Biochemist: The starting design is a nanobody with this sequence: QVQLVETGGGLVQPGGSLRLSCTASGFPVSKYEMNWVRQAPGKGLEWLSSIFARGGITTYADSVKGRFTISRDNAKNTLYLQMNSLQPDDTAVYFCARSSFGIYEGDYAYWGQGTQVTVSS

Its target is the PqqA binding protein from Gammaproteobacteria: MSRKRIPQWRPGYRFQWEPAQEAFVLLYPEGMVRLNEGAGMIGELIDGQRSVAQIVAALANEFPDEDIGGDVDDFMQVAHEKHWLHFA

Here is the predicted structure of the unmutated complex.
Amino acid sequence: MSRKRIPQWRPGYRFQWEPAQEAFVLLYPEGMVRLNEGAGMIGELIDGQRSVAQIVAALANEFPDEDIGGDVDDFMQVAHEKHWLHFA
Amino acid sequence: QVQLVETGGGLVQPGGSLRLSCTASGFPVSKYEMNWVRQAPGKGLEWLSSIFARGGITTYADSVKGRFTISRDNAKNTLYLQMNSLQPDDTAVYFCARSSFGIYEGDYAYWGQGTQVTVSS
Repeated sequence: MSRKRIPQWRPGYRFQWEPAQEAFVLLYPEGMVRLNEGAGMIGELIDGQRSVAQIVAALANEFPDEDIGGDVDDFMQVAHEKHWLHFA
Repeated sequence: QVQLVETGGGLVQPGGSLRLSCTASGFPVSKYEMNWVRQAPGKGLEWLSSIFARGGITTYADSVKGRFTISRDNAKNTLYLQMNSLQPDDTAVYFCARSSFGIYEGDYAYWGQGTQVTVSS
């Protein structure tokens, strides 16, 4: 996946904090996916305007001792395969 | 290198309590979602509890909610699990685990070696 691409949630998917789950969730008509904290942090930055590279850069400032880029790439690949996102 | 070392397991009577510790090295526990999981004899892994880096939000599996408390001491770089009202089916090896960054629930990047908890008369 090129990091120049811009991810956006597909129509019908809603990313939000869910108090009853105490987590970020991804809601869609058939169900809900509960996200771990790292996935939630990535999801907060998915706005249809930031490229994958810009998301990596924003998180790397908070986690300078980690290889954030690889983890973000993995998230984007999984989310693409599960049809959560499309990329421009 | 990332290491996690669990301690505090042992033999306890039903109804008793134990406090497990997990000392981390190679990363600050304050910056990552941390977890306790267990594996009973002959069974798969069971997630028990998590603590978020941001805001210190804690979550629990229904099977332990109200009996177990996750916490951490950032100065000691240590994660804790206070276990109360222990029953024989709490017998397991207990692991602390750091969540994979950027992966959804249940995906763990690093694990400790585990500590045995045995609840028996």

How does the nanobody sit on it?

Structural biologist: It has no pose that can be trusted. All the structures and binding changes we discuss are computed, not measured. Residues are numbered sequentially along each chain, without an antibody scheme.

Biochemist: What does F27R do in CDR1?

Structural biologist: Predicted binding is stronger, and this candidate becomes the current lead. A defined pose appears, with Arg27 lying against the target's Asp65, hydrogen bonding to its backbone and forming a salt bridge with neighbouring Glu66. A positive charge plausibly suits this acidic loop better than phenylalanine does.

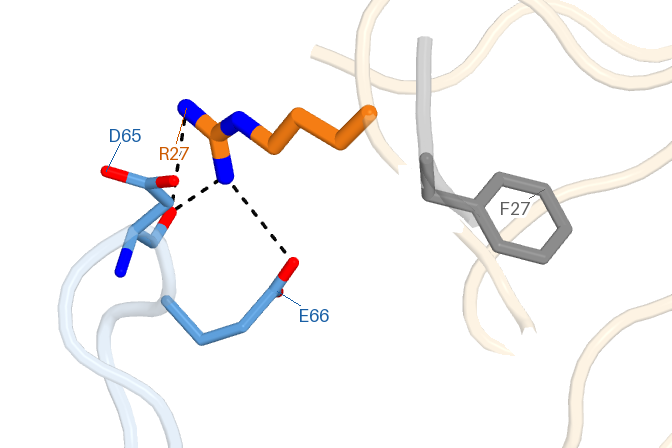
F27R is shown with the old side chain in gray, the new one in orange, and target residues Asp65 and Glu66 in blue. Only one of the repeated predictions is pictured each time, with dashes for its possible hydrogen bonds; a bond that most other predictions lack is treated as absent in the text.

Biochemist: And F52P in CDR2?

Structural biologist: It is predicted to be deleterious. Phe52 rests against the target's Trp17 and Glu37, and with proline the pose becomes uncertain. Losing the aromatic surface or constraining the backbone could be responsible.

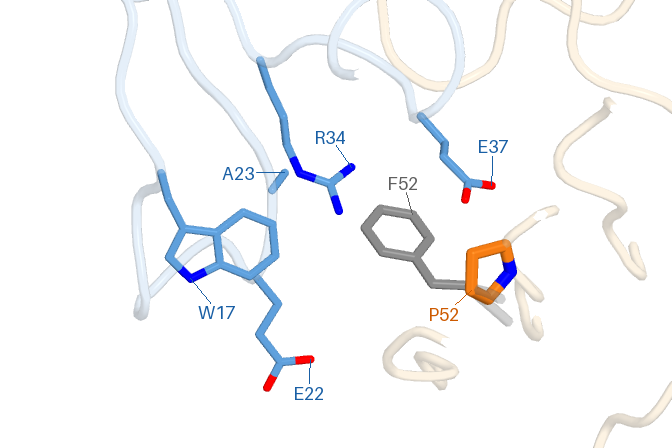
F52P is shown near target residues Trp17, Arg34 and Glu37.

Biochemist: What about Y104F in CDR3?

Structural biologist: Predicted binding is essentially unchanged, so tyrosine stays. Either ring meets the target's Val78, while only tyrosine reaches its Lys82. The hydroxyl seems to matter little in this design.

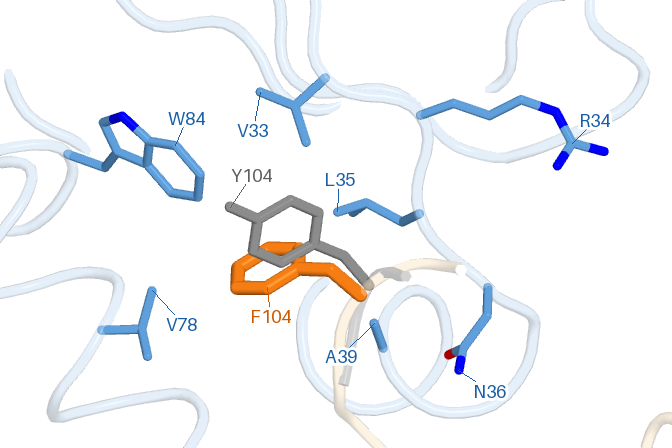
Y104F is shown among target residues Val33, Leu35, Val78 and Trp84.

Biochemist: How does A53H fare in CDR2?

Structural biologist: Predicted binding is weaker. The backbone of Ala53 hydrogen bonds to the target's Glu37, but the histidine candidate cannot be placed reliably. There may be too little room for a ring.

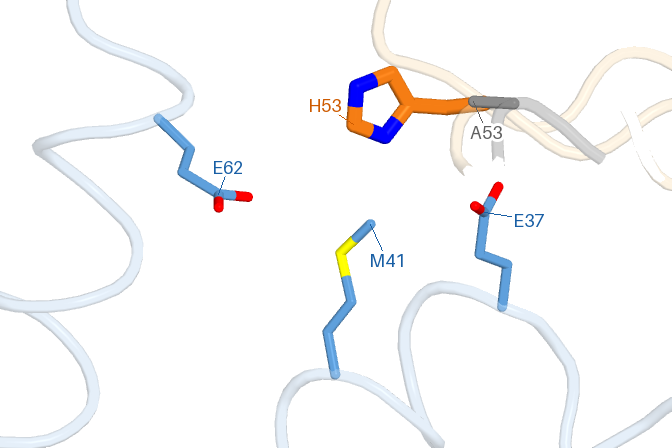
A53H is shown beside target residues Glu37, Met41 and Glu62.

Biochemist: And I103G in CDR3?

Structural biologist: It is predicted to be beneficial and is carried forward. Ile103 only grazes the target's Ala39, whereas Gly103 hydrogen bonds with the target's Asn36, including backbone to backbone. Removing the side chain probably lets the main chains approach each other.

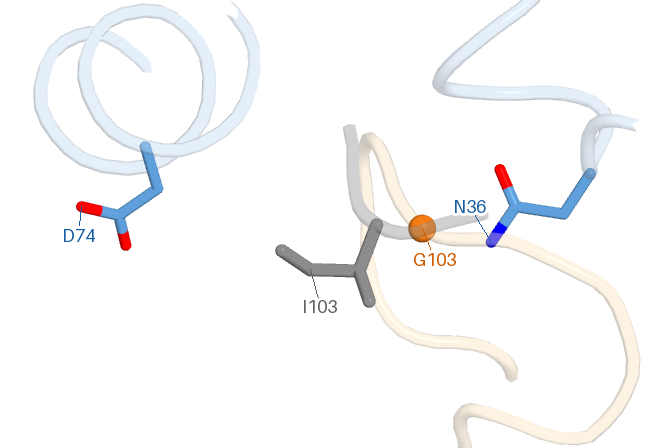
I103G is shown with target residues Asn36 and Asp74.

Biochemist: What does T59L do in CDR2?

Structural biologist: It is predicted to be neutral, and threonine remains. Both side chains lean on the target's Glu22, so extra hydrophobicity apparently offers little beside this charged residue.

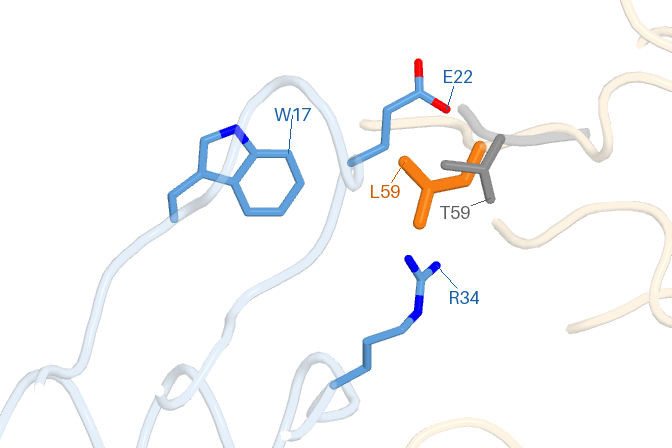
T59L is shown near target residues Trp17, Glu22 and Arg34.

Biochemist: How about E105P in CDR3?

Structural biologist: Predicted binding is improved, and proline joins the current lead. Glu105 hardly reaches the target's Arg34, while Pro105 nestles against both that arginine and the adjacent Leu35. Its ring supplies a compact nonpolar surface and may also steady the loop.

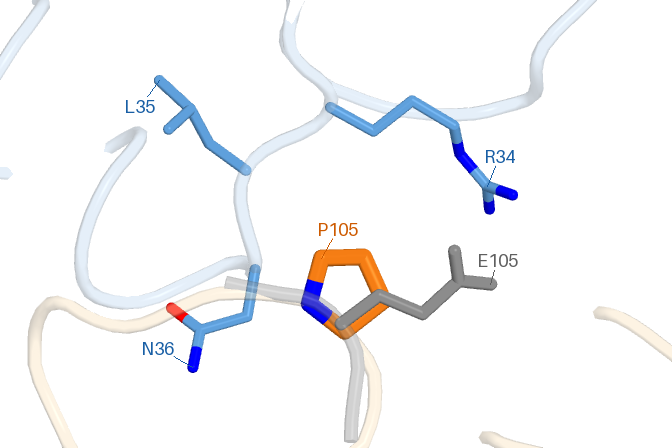
E105P is shown alongside target residues Arg34, Leu35 and Asn36.

Biochemist: And I57P in CDR2?

Structural biologist: Predicted binding is reduced. Proline keeps isoleucine's contact with the target's Trp17 and also reaches its Glu22, so the contacts do not explain the loss.

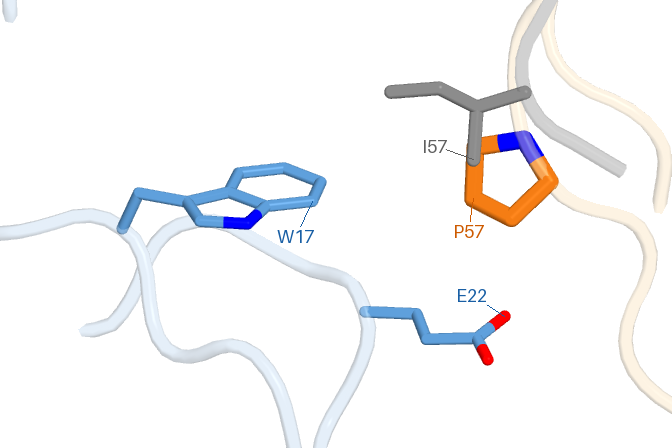
I57P is shown with target residues Trp17 and Glu22.

Biochemist: What happens with G103L?

Structural biologist: Predicted binding is much weaker. Leucine reaches the target's Phe75, Val78 and Trp84, but gives up glycine's hydrogen bonds to Asn36. The binder's Tyr32 also loses its hydrogen bond to the target's Glu66. The added hydrophobic contact apparently cannot compensate.

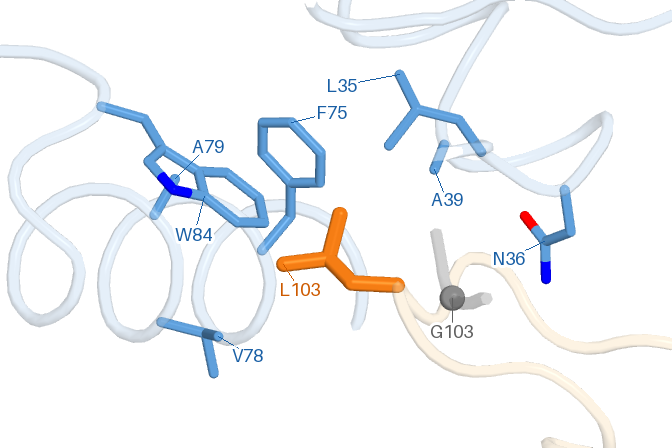
G103L is shown among target residues Asn36, Phe75, Val78 and Trp84.

Biochemist: And G103Q?

Structural biologist: It is predicted to be strongly deleterious. Glutamine's backbone still hydrogen bonds to the target's Asn36, but the bond between the two main chains disappears. A polar side chain seems no easier to accommodate.

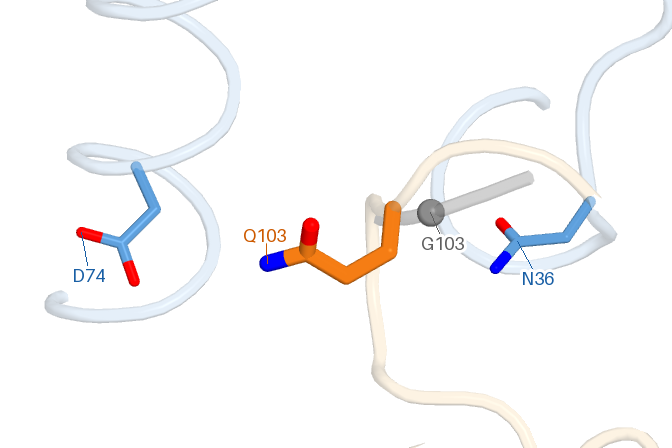
G103Q is shown beside target residues Asn36 and Asp74.

Biochemist: What does Y32V do in CDR1?

Structural biologist: It weakens predicted binding. Tyr32 lies against the target's Glu66 and hydrogen bonds to it, while valine, shorter and lacking a hydroxyl, makes no lasting contact. The binder's Glu33 also loses its hydrogen bond to the target backbone at Glu37.

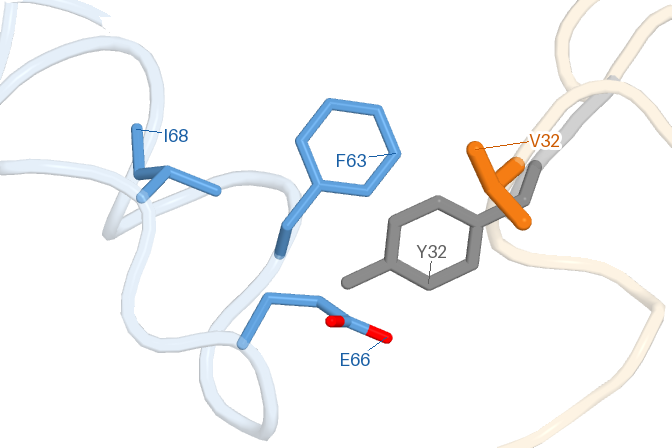
Y32V is shown near target residues Phe63, Glu66 and Ile68.

Biochemist: How does F101K fare in CDR3?

Structural biologist: Predicted binding is sharply reduced. Phe101 occupies a largely hydrophobic site formed by the target's Gly38, Met41, Ile42, Leu59, Phe63, Ile68 and Asp71. With lysine, no dependable pose remains, probably because it replaces an aromatic anchor with a charge that is costly to bury.

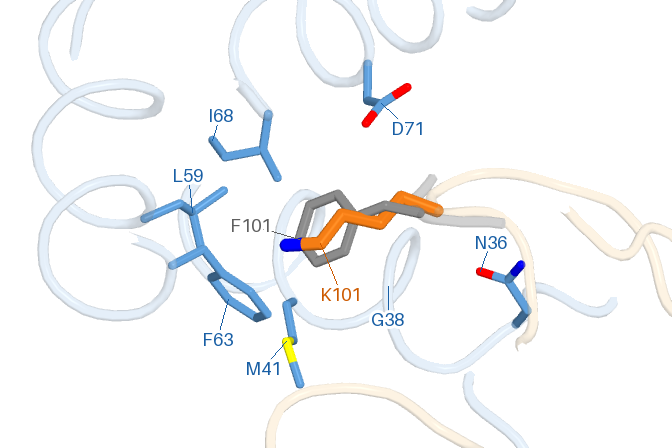
F101K is laid onto the earlier design's pose, among target residues Met41, Leu59, Phe63 and Ile68.

Biochemist: What about G103N?

Structural biologist: Predicted binding is far weaker. Like glutamine, asparagine keeps a hydrogen bond to the target's Asn36 but loses the main-chain pairing. The binder's Tyr104 also shifts from the target's Val33 to Val78, suggesting that even a short side chain displaces the loop.

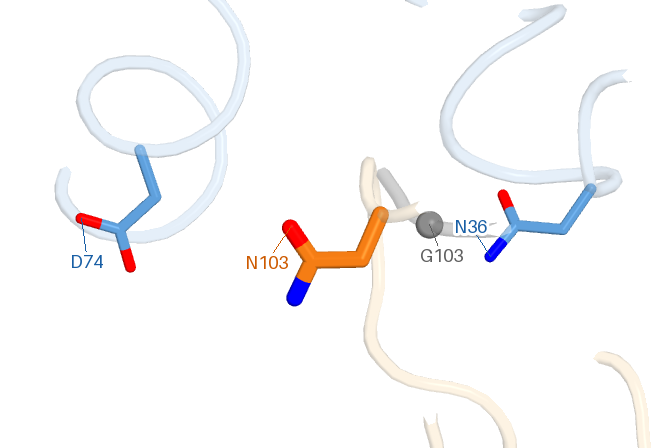
G103N is shown with target residues Asn36 and Asp74.

Biochemist: And A53K?

Structural biologist: That mutation is predicted to be highly deleterious. Alanine's backbone bond to the target's Glu37 gives way to an uncertain pose, despite the acidic residues nearby. Together with the histidine result, this suggests that small size matters more here than complementary charge.

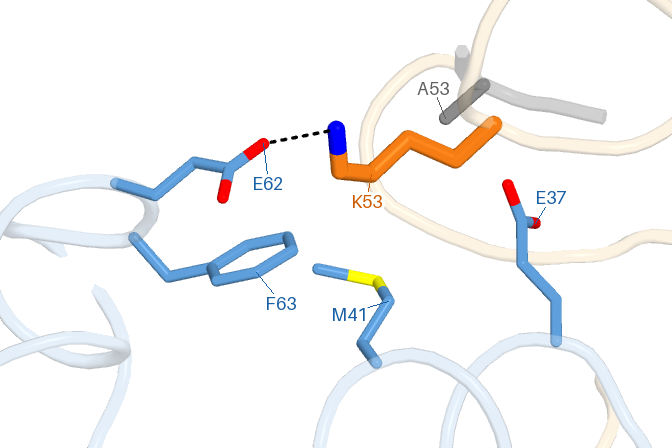
A53K is shown near target residues Glu37, Met41, Glu62 and Phe63.

Biochemist: What does T59W do?

Structural biologist: Predicted binding is reduced. Tryptophan extends the contact from the target's Glu22 to Gln21 and Arg34. However, the binder's Arg54 loses its salt bridge to the target's Glu62, and the binder's Gly103 its main-chain bond to the target's Asn36. Fitting the bulky ring may shift the whole nanobody.

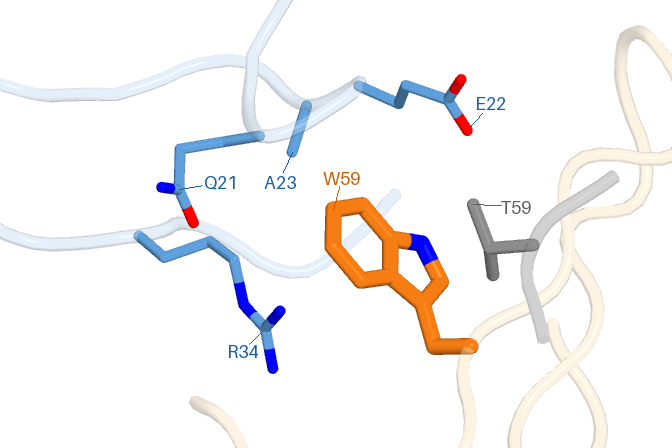
T59W is shown beside target residues Gln21, Glu22 and Arg34.

Biochemist: How about G103I, restoring the starting residue?

Structural biologist: Predicted binding is greatly reduced. Isoleucine merely brushes the target's Phe75 and loses glycine's bonds to Asn36. The binder's Tyr104 picks up a backbone hydrogen bond to that asparagine, but this seems a poor substitute.

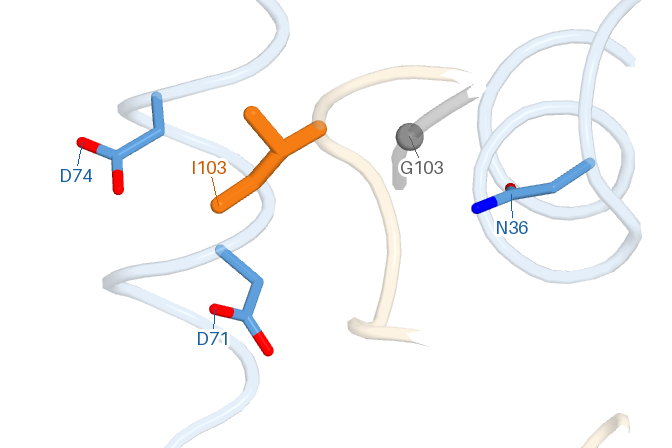
G103I is shown with target residues Asn36, Asp71 and Asp74.

Biochemist: And R54I in CDR2?

Structural biologist: It is predicted to be deleterious. Isoleucine preserves the backbone hydrogen bond to the target's Glu37 and the contact with its Met41, but cannot replace arginine's salt bridges to Glu44 and Glu62. That points to the charge as the useful feature.

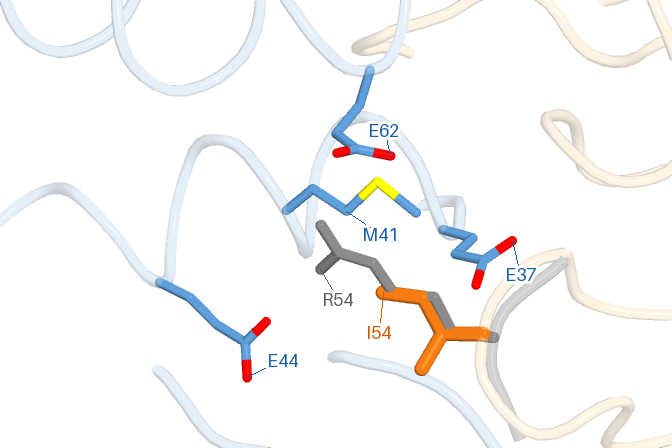
R54I is shown among target residues Glu37, Met41, Glu44 and Glu62.

Biochemist: What does Y104F do in the current lead?

Structural biologist: Here predicted binding is stronger, and the mutation is kept. Tyr104 now sits against the target's Val33, Leu35 and Trp84, and phenylalanine adds Phe75 and Val78 to these. The same mutation is neutral before I103G/E105P, so those changes may position the ring where shedding its hydroxyl allows a closer hydrophobic fit.

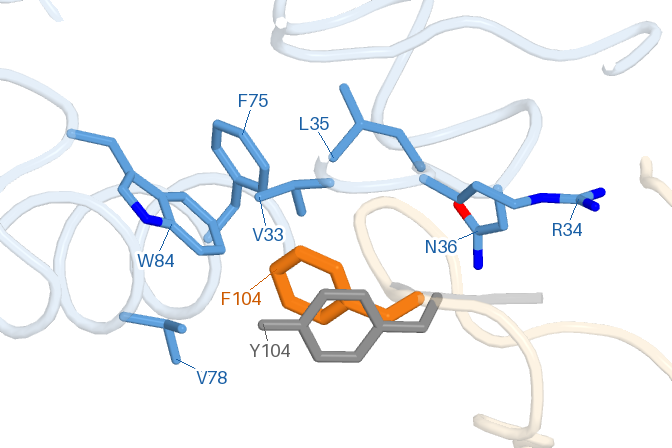
Y104F is shown with target residues Val33, Leu35, Phe75, Val78 and Trp84.

Biochemist: And G103L with that phenylalanine in place?

Structural biologist: It is again predicted to be strongly deleterious. Leucine retains a hydrogen bond to the target's Asn36, but not the main-chain pairing. The binder's Tyr32, Arg98 and Phe104 also lose their respective contacts with the target's Phe63, Glu66 and Phe75.

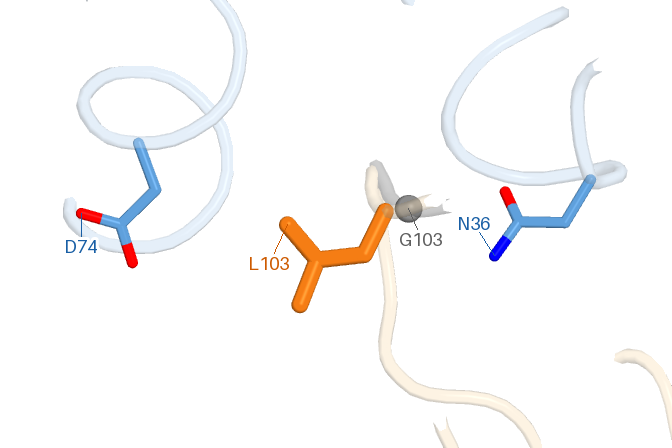
G103L is shown near target residues Asn36 and Asp74.

Biochemist: Which design is best overall?

Structural biologist: It is F27R/I103G/Y104F/E105P, with a confidently modelled interface and far stronger predicted binding than the starting design. Its sequence is: QVQLVETGGGLVQPGGSLRLSCTASGRPVSKYEMNWVRQAPGKGLEWLSSIFARGGITTYADSVKGRFTISRDNAKNTLYLQMNSLQPDDTAVYFCARSSFGGFPGDYAYWGQGTQVTVSS

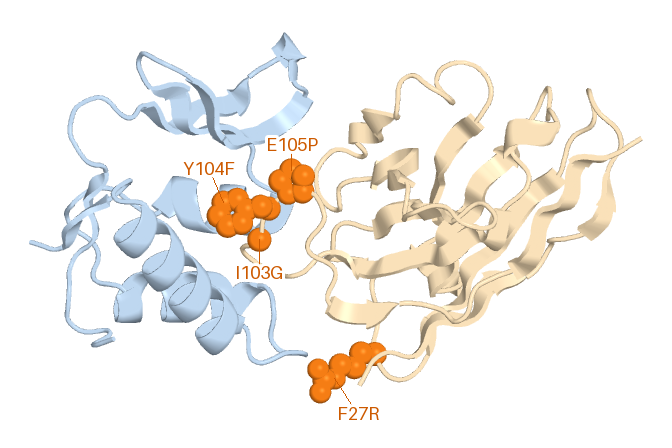
The final complex is shown with the target in pale blue, the binder in pale orange, and the side chains changed by F27R/I103G/Y104F/E105P as orange spheres.

Biochemist: So what does this target want from a binder?

Structural biologist: In CDR3, the predictions favor phenylalanines at 101 and 104 to fill the target's hydrophobic sites, glycine at 103 to pair with the target backbone at Asn36, and proline at 105 against the target's Arg34 and Leu35.

Around that core, they favor the binder's aromatic Tyr32 and Phe52, its small Ala53, and arginines facing acidic patches, as at 54 and 98. Arginine at binder position 27 helps when introduced, although it is not among the final contacts.

They disfavor replacing the binder's Gly103, putting lysine at 101, enlarging 53, shortening 32, removing the charge at 54, or placing proline at 52 or 57. Extra contact from a bulky residue, such as tryptophan at 59, appears a poor trade when it costs hydrogen bonds and salt bridges elsewhere.